Designing an antibody Fv against UPF0235 protein ENJ00_10210

The binder covers a largely helical surface on UPF0235 protein ENJ00_10210 from Planctomycetota, together with neighboring strand and loop segments. Nonpolar side chains lie there among charged and polar ones.

Target sequence: MSPIEPTDGGVLIRIKAVPGAKREQIAGRLGDRLKVKVSAPPEAGKANKAICAIIAKQLAVKSAAVEVIKGMSNPEKTIRVLGISAEVARDRLGLGEESA

Starting Fv: VH: QVQLQESGPGLVKPSETLSLTCTVSGFSISNAWLNWIRQPPGKGLEWIGIILPFGITSYNSAVKSRVTISKDTSKNQFSLKLSSVTAADTAVYYCARLDIDLETESIEDYWGQGTLVTVSS VL: DIQMTQSPSSLSASVGDRVTITCRASQSVSYLLNWYQQKPGKAPKLLIYYANKLESGVPSRFSGSGSGTDFTFTISSLQPEDIATYYCQQTYLFPYTFGQGTKLEIK

Structure prediction before any mutation:
Amino acid sequence: MSPIEPTDGGVLIRIKAVPGAKREQIAGRLGDRLKVKVSAPPEAGKANKAICAIIAKQLAVKSAAVEVIKGMSNPEKTIRVLGISAEVARDRLGLGEESA
Amino acid sequence: QVQLQESGPGLVKPSETLSLTCTVSGFSISNAWLNWIRQPPGKGLEWIGIILPFGITSYNSAVKSRVTISKDTSKNQFSLKLSSVTAADTAVYYCARLDIDLETESIEDYWGQGTLVTVSS
Amino acid sequence: DIQMTQSPSSLSASVGDRVTITCRASQSVSYLLNWYQQKPGKAPKLLIYYANKLESGVPSRFSGSGSGTDFTFTISSLQPEDIATYYCQQTYLFPYTFGQGTKLEIK
């Protein structure tokens, strides 16, 4: 099952967060989730803000278009991204090549 | 103020590896969208590939099996390696930053001057 | 891969003429279409991004329009310094692809 689910007006992205990393990185697919390493500690929504910033920059969308909608206190998160198709999102997140 | 500069051998023998470095000043490459583009003499532009900020690369399908793009943020450099070259790889090679800053709705369009690489015996 | 077909491949026009170049994508690229100018011996220069947005410092005689598969680049009044080859490029999906180019000459 793809980490990317199309929605009306955008996509949902299933994430596995790895907080406290030395370097921020999109680390590929882990099952039905995209593994994202963040430098921010896990506390008080800091990791959530960092993940959204990474995703917004990677997808070339505005920060306001990106929001955690599930898993605010859980490393398994769902991110909503507006204004992008599933096709483009998969491509820019390095997931298009795994779809055979 | 912003400068991208290609460097590397101008002559490469067939079957060997073409290796180029882009040295960047005026911005940090850490979060930039960094491209290689080439142009055979007298022909059109061909996108070779890109390295994105967070470890993702993507390559032109025609060269994907032979190409690697990487970066060294400590030197503010990114590089192109193209293995098993033939005469068809003779081109001017450009490095470029091509990205859009969505917070300010501006675009970054910076190119190196280009370097000719000739593949010949 | 998305193929970009540019028309015409070359054209000659007089100073003051309105010049139109078209670009057709093999599938929708939404509005993620750029236009570049390349003068002989120089790197390409971005003129238009997002199909119709003028890059900073580019003269207002240049414009772009279209979305989806069909795009148009226009020079409203050709100037001698506009002699160049013009390329469209889609940035919707990797691999990014350029059109074949349009060589513009002055009569």

All structures and binding effects here are computed, and experiments might show something different. Numbering is sequential along each chain. Binder residues are marked VH or VL, and unmarked residues belong to the target. Each variant is made from the running best, initially the starting Fv.

1. What happens with F to L at VH position 54, E to Y at VH 105 and L to I at VL 93? Prediction: binding is much stronger. In CDR-H2, VH L54 keeps the backbone hydrogen bond to target I26, trades packing against K57 for Q58, and adds a backbone hydrogen bond to Q58. VH Y105 replaces a salt bridge to K62 with a hydrogen bond and packing, while VL I93 stays against E87 and D91. This comparison cannot divide the credit, and all three mutations enter the running best.

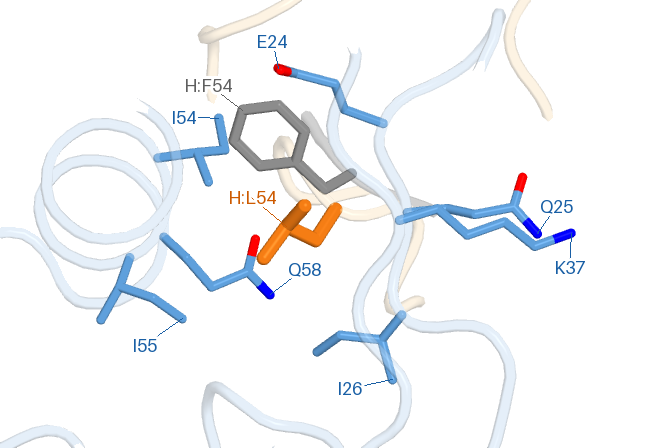
VH F to L at 54 (old side chain gray, new orange), with target residues including I26, I54 and Q58 in blue. These views use one predicted model apiece and draw its polar contacts as dashes; the text counts only contacts that most of the models share.

2. What follows from L to S at VH position 52, L to D at VH 54 and I to K at VL 93? Prediction: the calculation strongly disfavors this variant. The two leucines had covered target residues including I26, Q58 and R92, and VL I93 had touched E87 and D91. No reliable pose emerges, so lost nonpolar packing is only a possible explanation.

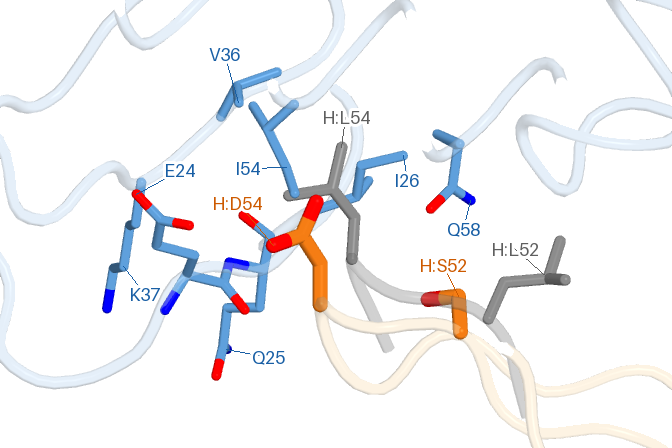
VH L to S at 52 and L to D at 54, overlaid on the earlier pose near target I26, I54 and Q58.

3. Does L to F at VH position 102 matter? Prediction: binding is essentially unchanged. In CDR-H3, leucine rests against target V61 and K62, and phenylalanine also reaches A60. The extra contact brings no evident benefit, so leucine stays.

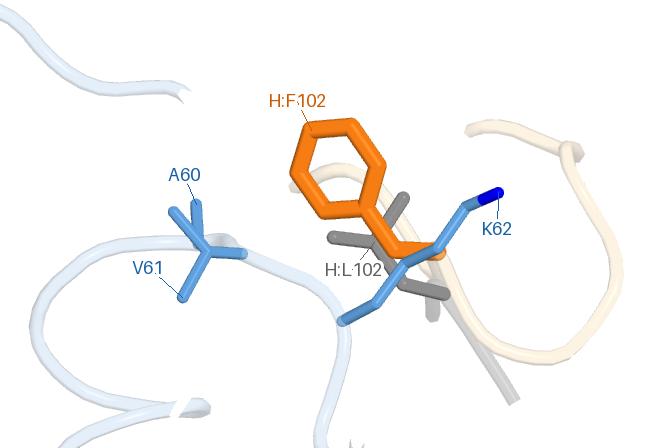
VH L to F at 102, with target A60, V61 and K62.

4. How about P to I at VH position 53, Q to K at VL 27 and Y to N at VL 92? Prediction: binding weakens. VL K27 gains a salt bridge to target E87, but VL N92 gives up the tyrosine's hydrogen bond to E87 and most of its packing. VH I53 touches I54 and K57, while VH N31 loses K57. The losses may outweigh the new charge pair, though no mutation is isolated.

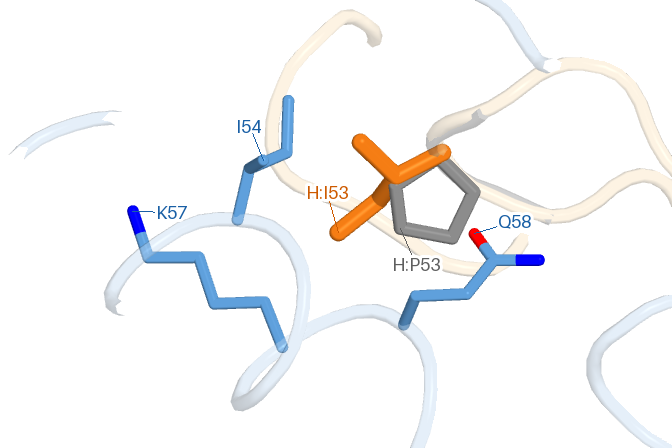
VH P to I at 53, with target I54, K57 and Q58.

5. What does F to S at VL position 94 do? Prediction: the calculation favors it. This CDR-L3 phenylalanine lay against target D91 and R92. Serine keeps the backbone hydrogen bond to D91 and adds one from its hydroxyl, and VL Y96 now bonds to D91 too. The carboxylate seems better served by hydrogen-bond donors than by a nonpolar ring. Serine joins the running best.

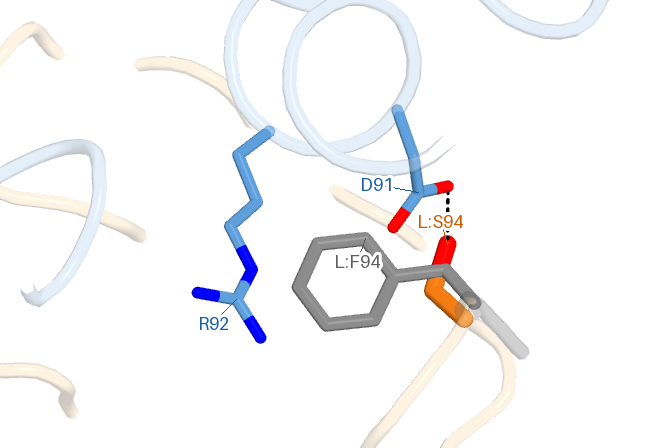
VL F to S at 94, with target D91 and R92.

6. What comes of L to N at VH position 52, L to I at VH 54 and L to F at VL 32? Prediction: much weaker binding. The pose shifts, and VH I54 retains only packing against target I26, without the backbone hydrogen bonds to I26 and Q58. VH N52 bonds to the R92 backbone and VL F32 reaches A60, but these contacts apparently cannot offset the loosened CDR-H2.

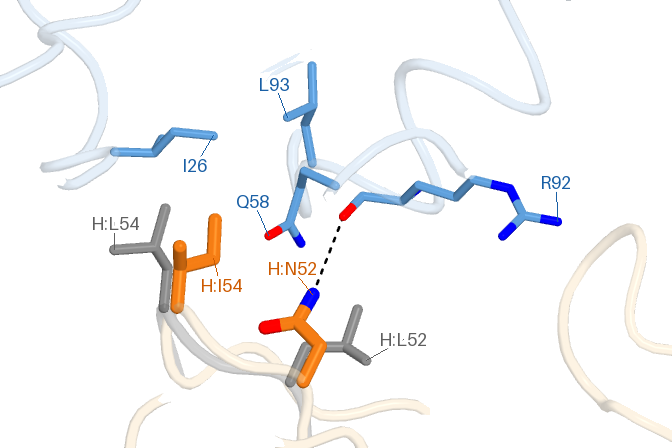
VH L to N at 52 and L to I at 54, with the old binder overlaid, near target I26, Q58, R92 and L93.

7. How does L to R at VH position 52 fare? Prediction: it is disfavored. Arginine still lies against target Q58 and R92 and adds a salt bridge to D91, while VH I56 loses contact with G94. Fitting a long, positive side chain beside R92 may cost more than the salt bridge returns.

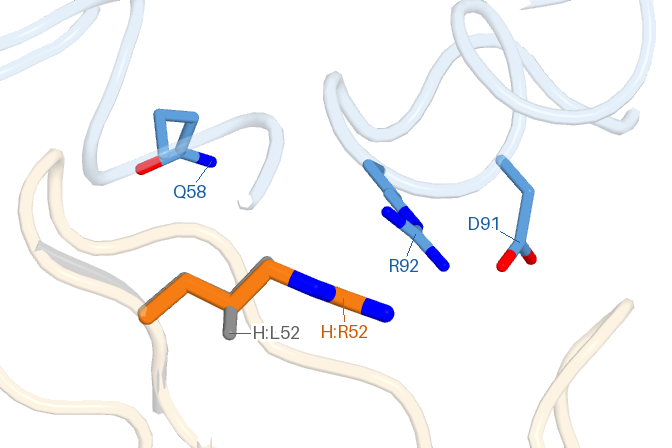
VH L to R at 52, with target Q58, D91 and R92.

8. What about L to S at VH position 52, L to Y at VH 102 and I to K at VL 93? Prediction: binding is far weaker. The original residues touched target Q58 and R92, V61 and K62, and the E87 to D91 stretch, respectively. The variant cannot be placed reliably. It shares the serine and lysine with variant 2, which casts suspicion on them without separating their effects.

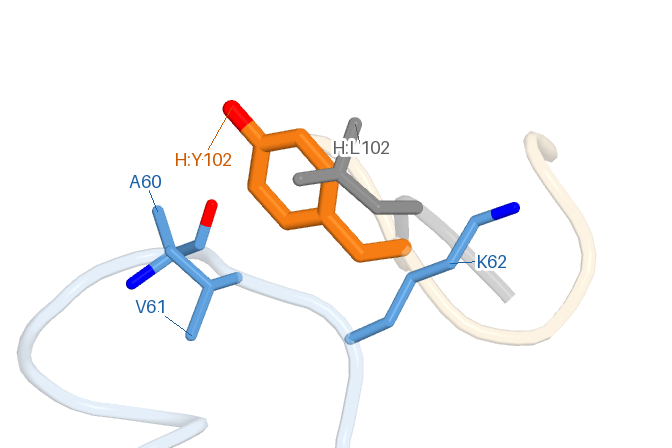
VH L to Y at 102, with target A60, V61 and K62.

9. What is the effect of L to F at VH position 54? Prediction: binding is weaker. Phenylalanine keeps the leucine's contacts and adds target K57, but neighboring VH P53 loses I54 and Q58. The larger ring may disturb how the loop sits. This single reversal suggests that leucine contributes to the gain in variant 1.

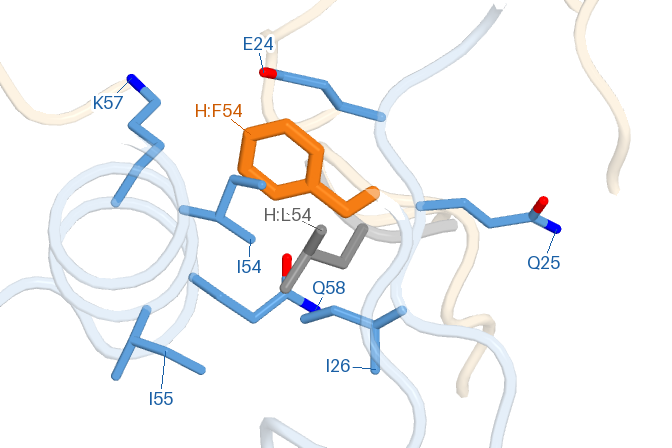
VH L to F at 54, with target residues including I26, I54, K57 and Q58.

10. What does L to N at VH position 54 do? Prediction: the calculation heavily disfavors it. Asparagine hydrogen-bonds to target Q58 but loses E24, Q25, I26 and I54, and VH P53 loses its packing as well. As the two side chains are similar in size, this site appears to need leucine's nonpolar character along with its shape.

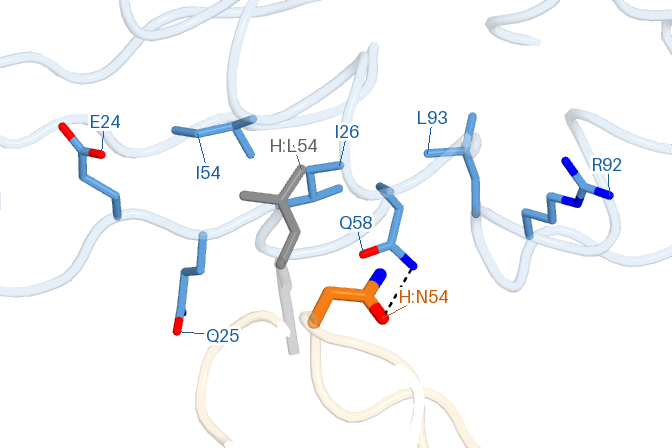
VH L to N at 54, with target residues including E24, I26, I54 and Q58.

11. Does I to S at VH position 56 matter? Prediction: binding becomes much weaker. Isoleucine spans target I26, L93 and G94, whereas the serine variant has no dependable pose. A small polar group probably cannot cover this hydrophobic patch.

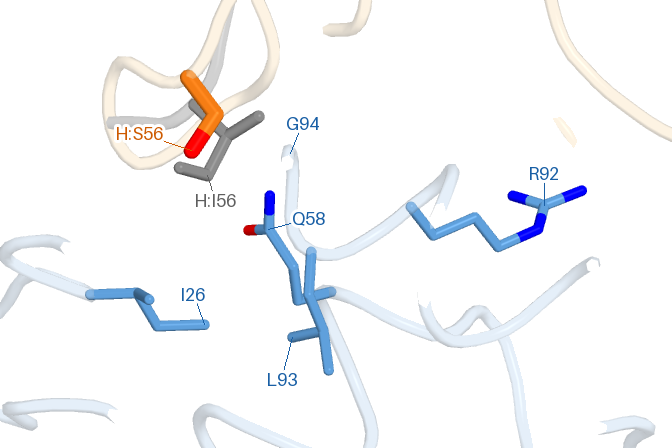
VH I to S at 56, with target residues including I26, L93 and G94.

12. What happens with I to V at VH position 56, I to S at VL 93 and Y to M at VL 96? Prediction: the combination is strongly disfavored. Valine shortens the side chain facing target I26 and L93, serine removes bulk beside V88, and methionine lacks the hydroxyl that bonded to D91. Any of these could matter, and the pose is too uncertain to show new contacts.

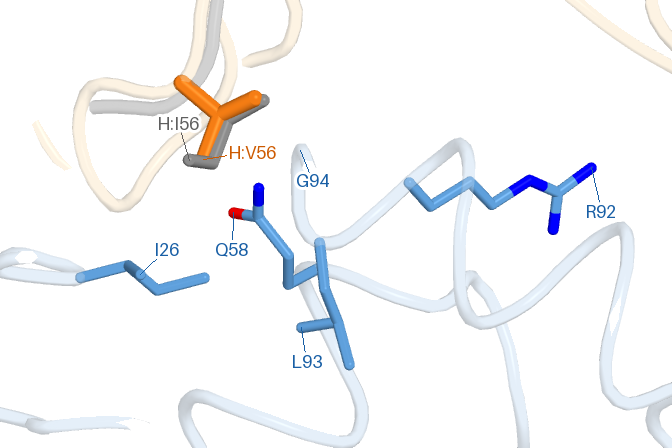
VH I to V at 56, with target residues including I26, L93 and G94.

13. How do L to R at VH position 102, Y to F at VL 92 and S to V at VL 94 fare? Prediction: far weaker binding. The VL mutations remove hydroxyls that bonded to target E87 and D91, and arginine puts a positive charge where leucine met K62. Both are plausible costs, but there is no trustworthy pose to check them against.

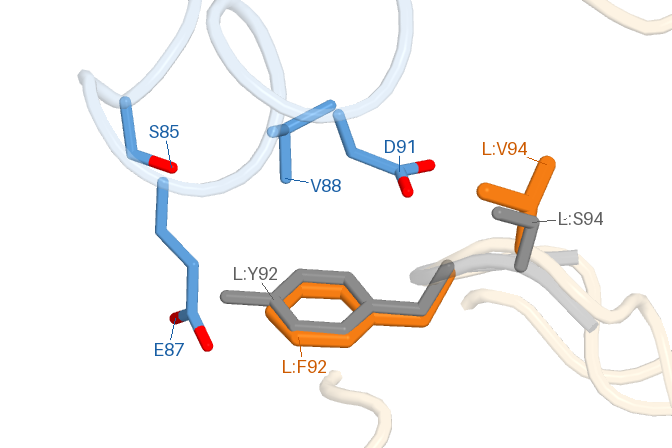
VL Y to F at 92 and S to V at 94, overlaid on the earlier pose near target S85, E87, V88 and D91.

14. What follows from W to L at VH position 33, Y to Q at VH 105 and S to F at VL 94? Prediction: binding weakens greatly. In CDR-H1, tryptophan had bonded to the target K57 backbone and touched A60 and R92. The Fv now sits differently, with VH L33 grazing D8 and L82, VL F94 against G9 and G83, and VH Q105 lacking a consistent partner. Losing the bridging indole may contribute, but it is not tested alone.

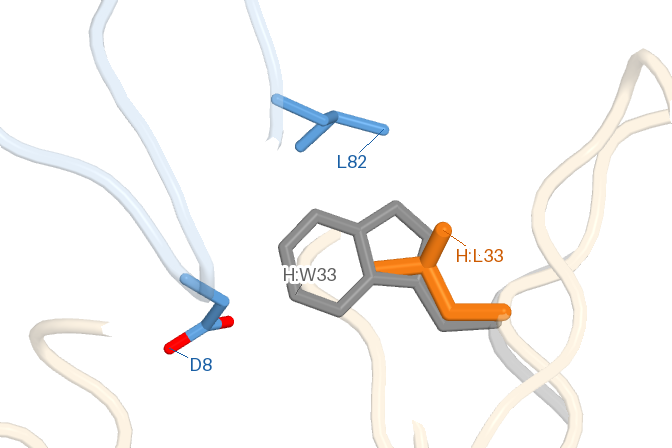
VH W to L at 33, with the old binder overlaid, near target D8 and L82.

15. What is the effect of P to G at VH position 53? Prediction: glycine is strongly disfavored. Proline rests against target I54, K57 and Q58, and without it no convincing pose is found. Glycine removes that packing surface and may leave CDR-H2 too flexible.

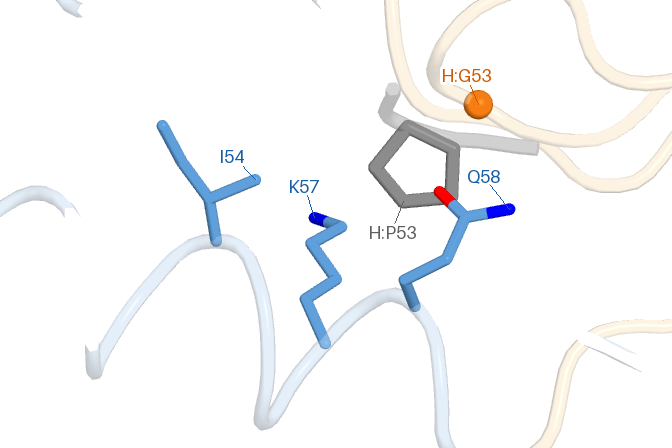
VH P to G at 53, with target I54, K57 and Q58.

The best design overall is variant 5, with predicted binding much stronger than at the start. It carries F to L at VH 54, E to Y at VH 105, L to I at VL 93 and F to S at VL 94.

Final Fv: VH: QVQLQESGPGLVKPSETLSLTCTVSGFSISNAWLNWIRQPPGKGLEWIGIILPLGITSYNSAVKSRVTISKDTSKNQFSLKLSSVTAADTAVYYCARLDIDLETYSIEDYWGQGTLVTVSS VL: DIQMTQSPSSLSASVGDRVTITCRASQSVSYLLNWYQQKPGKAPKLLIYYANKLESGVPSRFSGSGSGTDFTFTISSLQPEDIATYYCQQTYISPYTFGQGTKLEIK

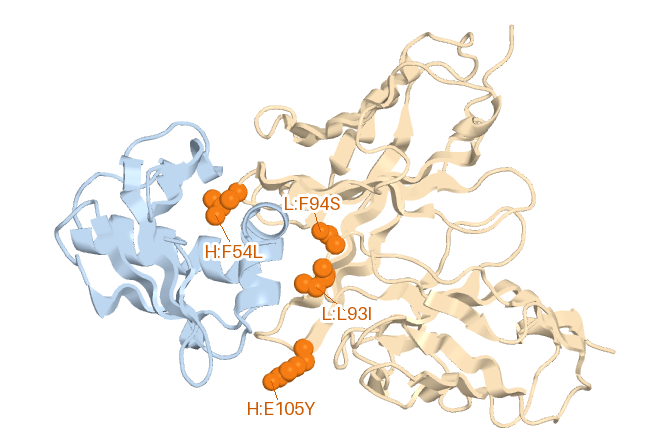
The final complex, with the target pale blue, the binder pale orange and side chains that differ from the start as orange spheres.

For this target, the predictions favor a nonpolar CDR-H2 over I26, I54, Q58 and their neighbors: leucine at VH 52 and 54, proline at VH 53 and isoleucine at VH 56. Near target E87 and D91 they favor hydroxyl groups, most clearly VL S94, with less direct support for VL Y92 and VL Y96. VH W33 bridges K57 and R92, VH Y105 meets K62, and VL I93 lies against V88, though none is tested alone. VH 102 accepts leucine or phenylalanine. The calculations argue against polar replacements at VH 52, 54 or 56, phenylalanine at VH 54, glycine at VH 53, and giving up established packing for a new salt bridge.